A phenylalanine on a helix, with a leucine and a pair of histidines nearby, marks the site that this 63-residue minibinder covers. The target is the tryptophan synthase alpha chain from Listeria monocytogenes serotype 4a. The structures and binding effects described here may be plausible, but all are computed rather than measured.

Target sequence: MTKTLTNKLAKKDHAAVVTYIMGGDGGLDNLEEQLLFLEKSGVSAIEIGIPFSDPVADGPIIQLAGLRALKEQVSLEAILNKLARSKVQIPLIIMSYINPIFHLGIPKFVELVQKTPVKGLIIPDLPYEHQTLITPELQGTDIALIPLVSLTSPKERLEEIAKQAEGFIYAVTVNGTTGVRSEFDAHIDNHLAYLKSISPVPVLAGFGVSSIEHVEKFAHVCDGVIIGSKVVQMLHEEKTAELGAFLQKAAEVRIEN

Starting binder: MKVDLSKLLISKGREYYYFIYKKDEDVTMDDVEEWIRKKLGDNYEITRQEIRDYWVLEAKKIQ

Backbone model:
């Protein structure tokens, strides 16, 4: 009954570490090597972004990675076909905007995903109110639809989303993080702790992580982190040994809540 | 105009728009298509489908 992704991330001895990569950045032939490297580095799961022409929710480093992948003509279907042959043993997560999913067709998309190690979906431009557009096709599968939750949402909305949550809750902040960050740092811990207290699944912070100290701070208030821009940047710069050392250390951070 | 924008989700792509409308008793799929044509003009080919409680309209730019 409990999704594989939830079971994997619910370990309480140490922080869950989820890394983000852009599918096809550097070419599709590099994808399997990247997945195996990240798995060997001790991460709990890997989020794979699907390149798209209008990535409204992506920051600048991830947007550039998407452009590199688009130059290689990488598509959602091509990524799923590669993942069907992957040897990775940890769960994968697809992050895609709704447009490529509709273009492939929702039934075909779900059929292809089920042939892969993918256990979760993140669809940034699918609001909670419209999740039933896809959730009937996910019924009976081991694929969780991951909610993106703004920490500034009213408590009633957080409670509503948490009640139905599968996989994990992906906690984010509002845009404009530099200016808002100075004010939010005074209250972010309280918002994360509250969300954690009401959540039936792990809560992971999807913002503000570039150092081990950041991972340690989040380990006091939630279940782990999603690390995006740092991973994408270091892979692009070919700093794989340094990235591996960082991720191994991050995966060893103990939960303190 | 009957179209309730709170029920409408728009996904813009380079070649395709998707307009996803949650069904309503007072609005038809033709009403939604008419709204789209007013918004985008006549340079788009629109195809329509129904997915349970939703109408999904794809607008592809005509060459």
């Amino acid at each position: 009954m409990t999704k594989t992704l939830t079971n994997k991330l619910a370990k309480k001895d140490h922080a869950a570490v989820v890394t983000y990569i852009m599918g096809g950045d550097g070419g599709l032939d590099n994808l399997e090597e990247q997945l195996l490297f990240l798995e060997k580095s001790g991460v709990s799961a890997i989020e794979i972004g699907i390149p798209f022409s209008d990535p409204v929710a992506d920051g600048p480093i991830i947007q550039l990675a998407g452009l590199r992948a688009l130059k290689e003509q990488v598509s959602l279907e091509a990524i799923l076909n590669k993942l069907a042959r992957s040897k990775v043993q940890i769960p994968l997560i697809i992050m895609s905007y709704i447009n490529p999913i509709f273009h492939l067709g929702i039934p075909k998309f779900v059929e292809l995903v089920q042939k892969t190690p993918v256990k979760g979906l993140i669809i940034p431009d699918l609001p909670y109110e419209h999740q039933t557009l896809i959730t009937p096709e996910l019924q009976g599968t081991d694929i969780a639809l991951i909610p993106l939750v703004s920490l500034t949402s009213p408590k009633e909305r957080l409670e509503e989303i948490a009640k139905q949550a599968e996989g994990f809750i992906y906690a984010v902040t509002v845009n404009g993080t530099t200016g808002v960050r100075s004010e939010f740092d005074a209250h972010i811990d309280n918002h994360l702790a509250y969300l954690k207290s009401i959540s039936p699944v792990p809560v992971l912070a999807g913002f503000g992580v570039s150092s081990i100290e950041h991972v340690e701070k989040f380990a006091h208030v939630c279940d782990g982190v999603i690390i995006g821009s740092k991973v994408v940047q270091m892979l692009h710069e070919e700093k794989t040994a340094e990235l591996g050392a960082f991720l191994q250390k991050a995966a060893e951070v103990r939960i303190e809540n | 105009m009957k179209v309730d924008l709170s029920k409408l989700l728009i996904s813009k792509g380079r070649e395709y728009y998707y307009f996803i409308y949650k069904k309503d008793e007072d609005v038809t799929m033709d009403d939604v298509e008419e709204w789209i044509r007013k918004k985008l003009g006549d340079n788009y080919e629109i195809t329509r489908q129904e997915i349970r409680d939703y109408w999904v309209l794809e607008a592809k730019k005509i060459q």

The binder lays its strands across the target's F102 and L133, while its loops reach the target's S53 and E137. Each variant is compared with the parent sequence, meaning the best design so far. Swaps are always in the binder.

## Variant 1: positions 13 and 16

The swaps are G to A at position 13, which grazes the target's F52 loop, and Y to R at 16, which rests against target H103. The variant scores below the parent sequence and has no reliable pose. Arginine may replace the ring poorly, or the loop may need glycine's flexibility.

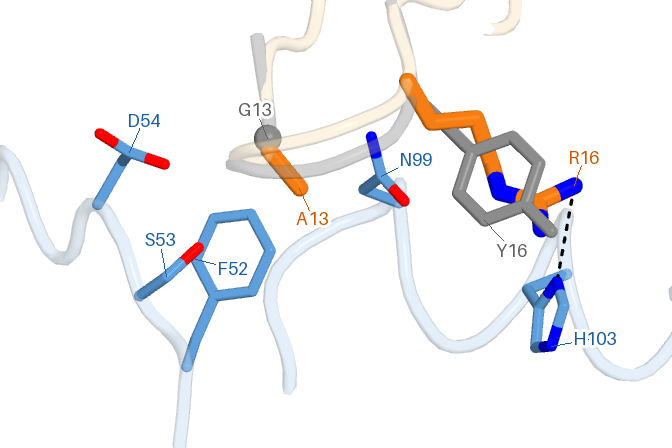
Y to R at 16 and G to A at 13 near target F52 and H103, with old side chains gray, new ones orange and target residues blue. Only one of the repeated predictions is pictured each time, with dashes for its possible hydrogen bonds; only those that persist from model to model count as bonds in the text.

## Variant 2: positions 11, 14, 18 and 20

S to L at position 11 and R to N at 14 change residues whose backbones hydrogen-bond to target N99 and S53, respectively. Y to L at 18 and I to F at 20 change two that lie on target F102. By the model, binding is far less likely. No dependable structure emerges, though reshaping the surface over F102 could be responsible.

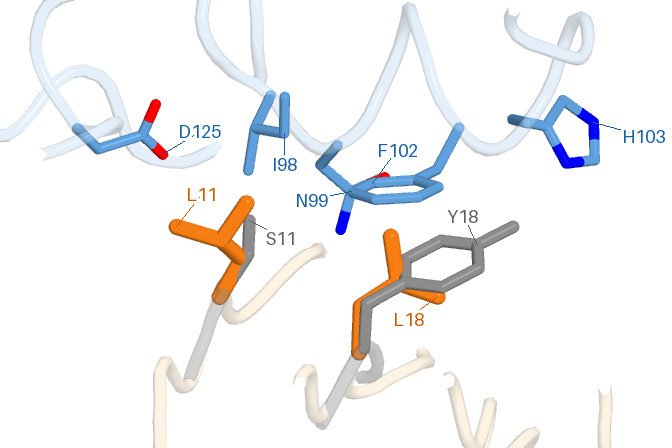
Y to L at 18 and S to L at 11, overlaid on the earlier pose beside target N99 and F102.

## Variant 3: positions 7, 9, 52 and 58

R to K at position 52 alters the salt bridge partner of target E137, and L to Y at 9 alters a residue touching target P127. K to Q at 7 and E to D at 58 affect marginal contacts. The modelled interaction gets much weaker, leaving the pose uncertain. Tyrosine may be too bulky, or lysine may miss arginine's hydrogen bonds.

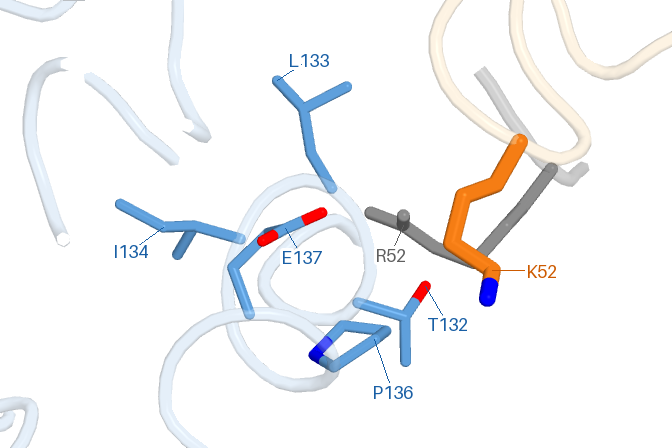
R to K at 52 beside target T132, L133 and E137.

## Variant 4: positions 36 and 52

I to A at position 36, on the binder's helix and without steady target contact, accompanies R to N at 52, where arginine bonds to target E137 and the T132 and L133 backbone. The pair is expected to enhance affinity and is carried forward.

N52 hydrogen-bonds to target E137 and the L133 backbone, while the binder's S11 and I51 gain packing on target I98 and F102, respectively. The shorter side chain may let the sheet settle closer, although neither swap is tested alone.

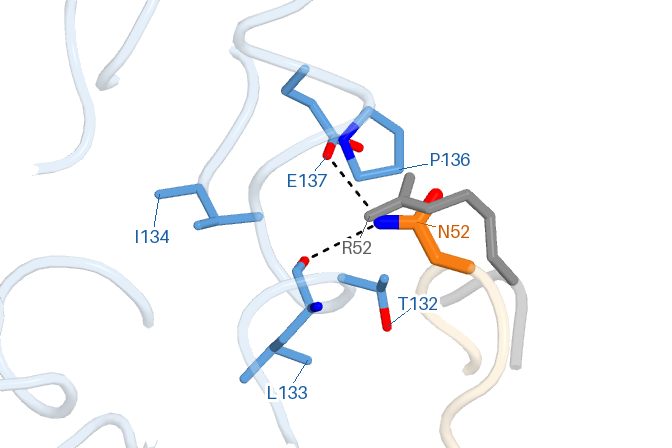
R to N at 52 beside target L133, P136 and E137.

## Variant 5: positions 20 and 52

I to L at position 20, over target F102 and L133, comes with N to W at 52, the partner of target E137. This scores far below the parent sequence, with no trustworthy placement. Tryptophan may not fit where the small amide does.

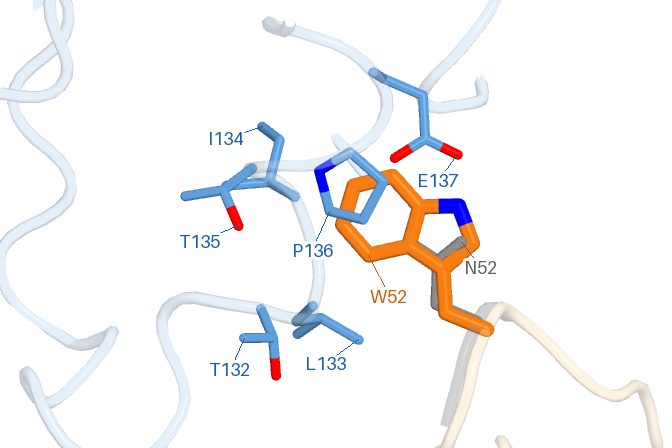
N to W at 52, overlaid on the earlier pose near target P136 and E137.

## Variant 6: positions 16 and 20

Y to F at position 16 trims the ring lying on target H103, and I to R at 20 changes the contact with target F102 and L133. Predicted affinity drops sharply. The pose is unresolved, but putting a charge against that hydrophobic patch is the likelier cost.

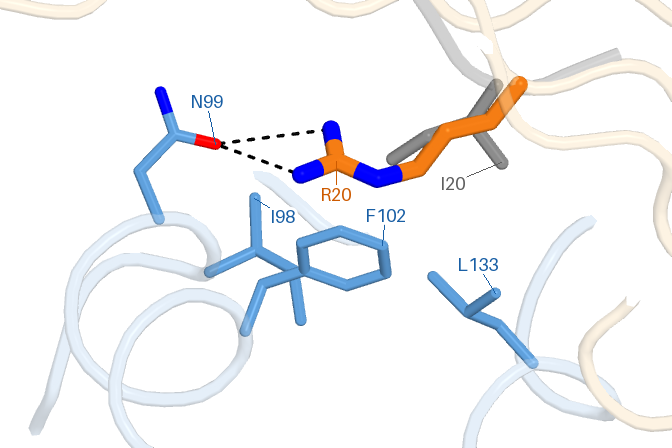
I to R at 20 facing target F102 and L133.

## Variant 7: positions 12, 16, 51 and 52

This variant combines K to R at position 12, which skims target D54; Y to W at 16, on target H103; I to H at 51, on target F102 and I106; and N to Y at 52, by target E137. The modelled interaction becomes much weaker.

R12 gains a salt bridge to D54, but H51 shifts to target L133, Y52 lacks the bond to that residue's backbone, and the binder's S11 leaves target I98. The new polar contacts apparently cannot repay these losses.

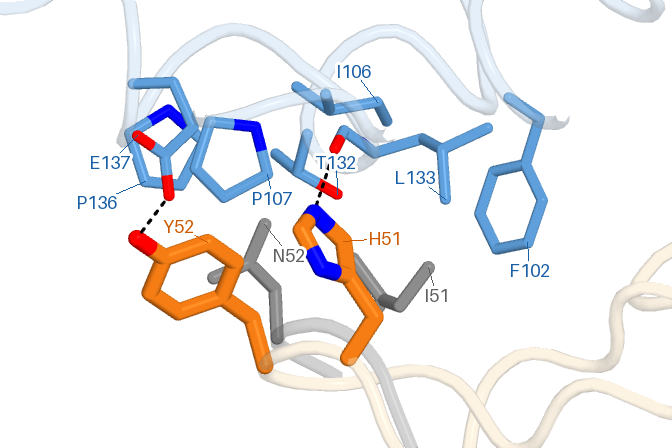
N to Y at 52 and I to H at 51 near target F102, L133 and E137.

## Variant 8: positions 13, 18, 52 and 54

Here G to M at position 13, near target F52, joins Y to M at 18, on target N99 and F102; N to R at 52, by target E137; and Y to I at 54, on target H130. The model rates it less likely to bind.

M13 adds packing and R52 restores its salt bridge, but both tyrosines' hydrogen bonds disappear, as does the binder's backbone bond to target S53. Those losses may outweigh the gains.

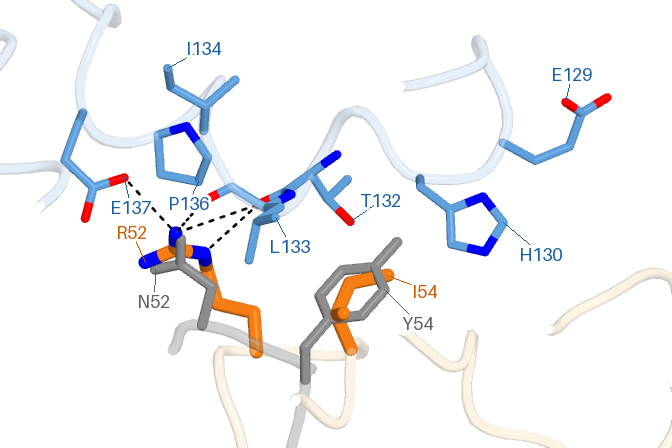
N to R at 52 and Y to I at 54 near target H130, L133 and E137.

## Variant 9: positions 2, 7, 11 and 51

S to N at position 11 changes a contact with target I98 and N99, and I to V at 51 shortens one with target F102 and I106. K to E at 2 and K to R at 7 involve little or no contact. Together they are expected to reduce affinity greatly.

N11 turns to target D125, V51 moves to target L133, and the binder's R14 and Y16 lose their backbone bonds. The larger residue at 11 may pull this hairpin out of place.

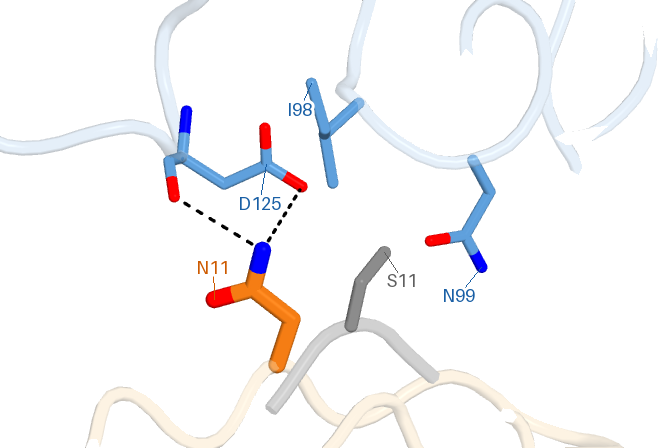
S to N at 11 among target I98, N99 and D125.

## Variant 10: positions 1, 7, 14 and 34

R to K at position 14, whose backbone bonds to target S53, comes with K to R at 7, which brushes target H130. M to G at 1 and E to R at 34 lie outside the interface. The modelled interaction gets stronger, making this the parent sequence.

The K14 backbone now bonds to target D54 as well. That may help, though no single swap can take the credit.

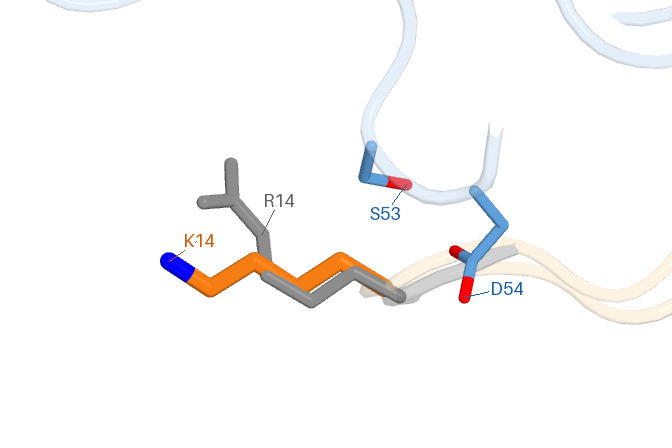
R to K at 14 beside target S53 and D54.

## Variant 11: positions 9, 25, 38 and 53

L to I at position 9 reshapes the side chain on target P127 and H130. E to K at 25, K to E at 38 and D to G at 53 change residues without steady contacts. The variant scores above the parent sequence, and all four swaps are kept.

I9 has the same partners as leucine, so the contacts do not explain the gain.

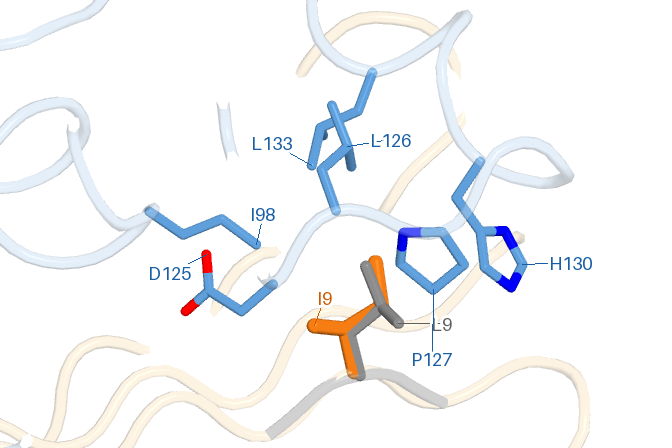
L to I at 9 against target P127 and H130.

## Variant 12: positions 12, 18, 20 and 58

Y to E at position 18 and I to V at 20 both alter the cover over target F102, while K to E at 12 and E to L at 58 sit at the fringe. Binding is far less likely by the model, which finds no convincing pose. A carboxylate and a smaller hydrophobic group probably suit the ring poorly.

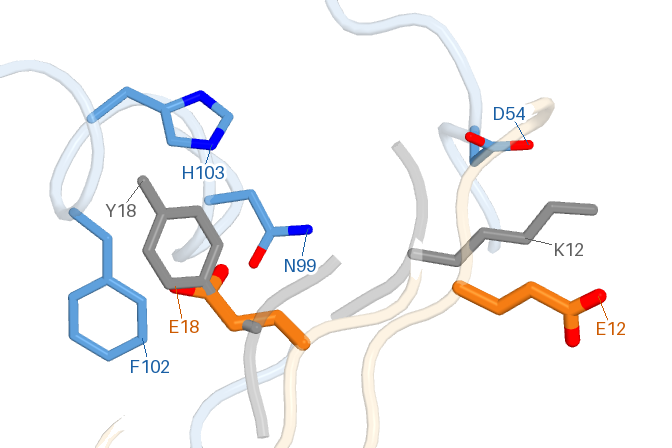
Y to E at 18 and K to E at 12 near target D54, N99 and F102.

## Variant 13: positions 9 and 51

I to L at position 9, on target P127 and H130, is paired with I to V at 51, on target F102. Predicted affinity is essentially unchanged, and the parent sequence stays.

L9 keeps both partners, while V51 makes only glancing contact. This tolerance suggests that valine was not the main problem in variant 9.

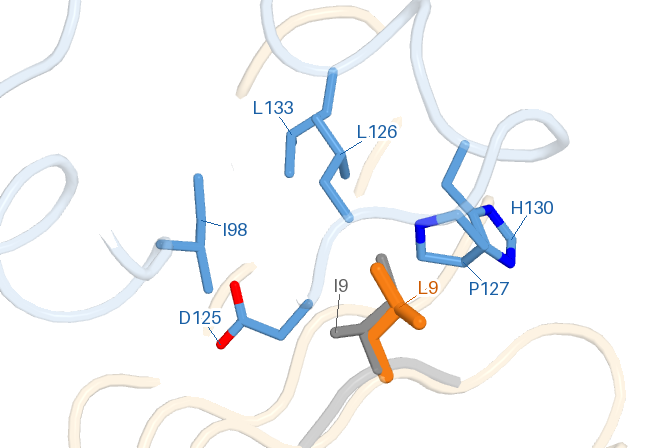
I to L at 9 against target P127 and H130.

## Variant 14: positions 20 and 54

The swaps are I to M at position 20, on target F102 and L133, and Y to K at 54, which hydrogen-bonds to target H130. The result scores far below the parent sequence.

M20 keeps its partners and reaches target I98. K54 bonds to target T132 instead of H130, which also loses the binder's S6 and K22. The tyrosine may organize this corner, though methionine could share the blame.

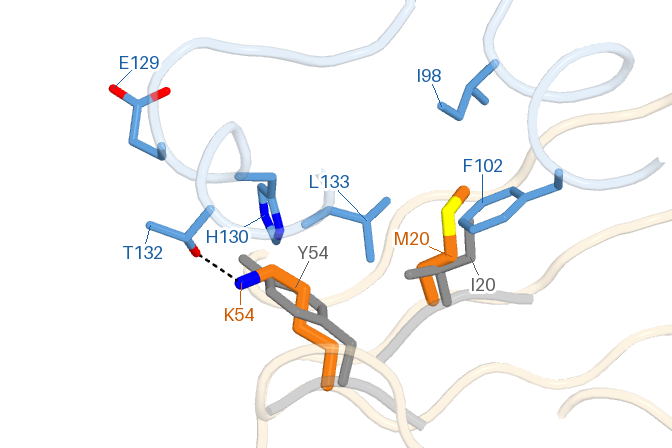
Y to K at 54 and I to M at 20 near target F102, H130 and T132.

## Variant 15: positions 14, 18, 51 and 54

Y to W at position 18 and I to L at 51 change neighbours of target F102. They come with Y to W at 54, on target H130, and K to G at 14, bonded to target S53. The modelled interaction weakens greatly, and no clear pose remains. Larger rings may crowd the interface, and glycine may loosen the loop.

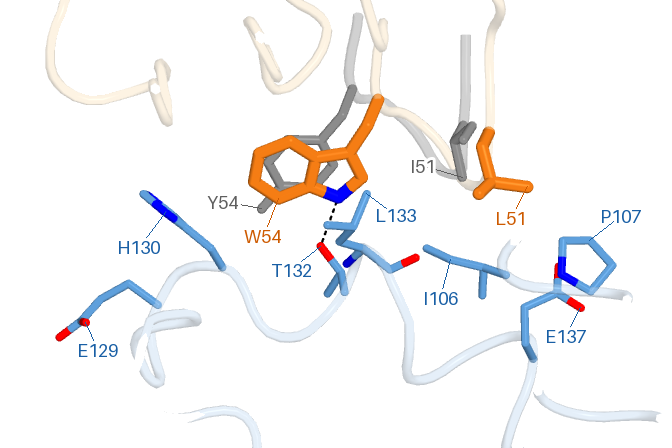
Y to W at 54 and I to L at 51 near target I106, H130 and L133.

## Variant 16: positions 12, 16, 52 and 58

Y to T at position 16, on target H103, and N to I at 52, bonded to target L133 and E137, join the peripheral K to H at 12 and E to S at 58. These are expected to reduce affinity steeply. The structure is uncertain, but isoleucine's side chain cannot hydrogen-bond, which plausibly contributes.

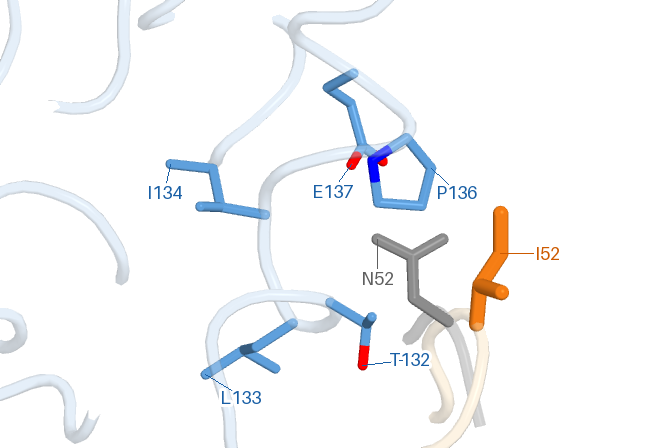
N to I at 52, overlaid on the earlier pose beside target L133 and E137.

## Variant 17: positions 18 and 52

Y to N at position 18 replaces the ring on target N99 and F102, and N to G at 52 removes the amide by target E137. The variant scores far below the parent sequence and cannot be placed reliably. Giving up packing and hydrogen bonds together is the likely cause.

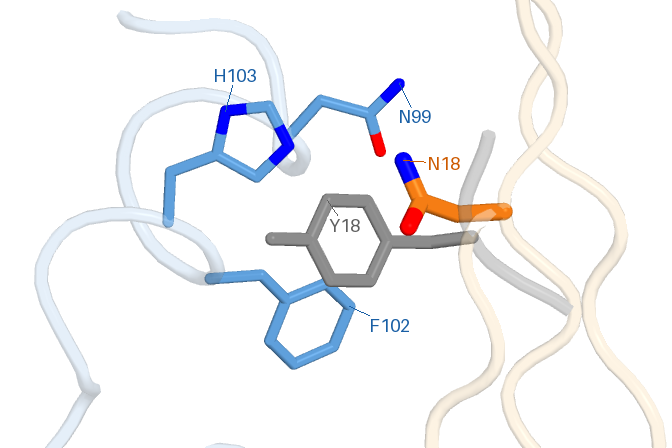
Y to N at 18 beside target N99, F102 and H103.

## What this target wants

The best design overall is variant 11, which also carries the swaps of variants 4 and 10. It scores far above the start, and its interface is predicted with confidence.

Final binder: GKVDLSRLIISKGKEYYYFIYKKDKDVTMDDVERWAREKLGDNYEITRQEINGYWVLEAKKIQ

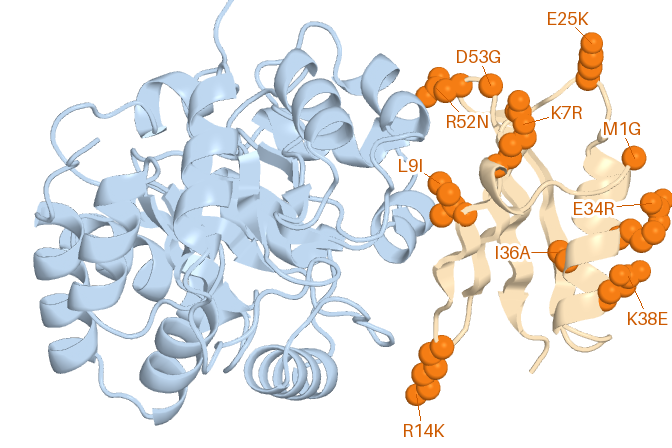
The final complex, with the target pale blue, the binder pale orange and side chains that differ from the start as orange spheres.

The predictions favor a hydrophobic sheet face over target F102 and L133, supplied by the binder's Y18, I20, I51 and V56, with isoleucine or leucine at 9 against target P127. They also favor tyrosines at 16, 18 and 54. All offer flat packing surfaces, and the latter two add hydrogen bonds to the target's H103 backbone and H130, respectively.

At the edges, the preferred residues are small and polar: serine at 11, by target I98 and N99, and asparagine at 52, by target L133 and E137. The backbone at binder positions 14 and 16 is best kept within bonding reach of target S53 and N99.

The predictions disfavor charge at 18, 20 or 54, bulky rings at 52, and larger side chains at 11. Because every variant combines swaps, these preferences are inferences, but in these models an added salt bridge does not rescue a design that gives up established packing or hydrogen bonds.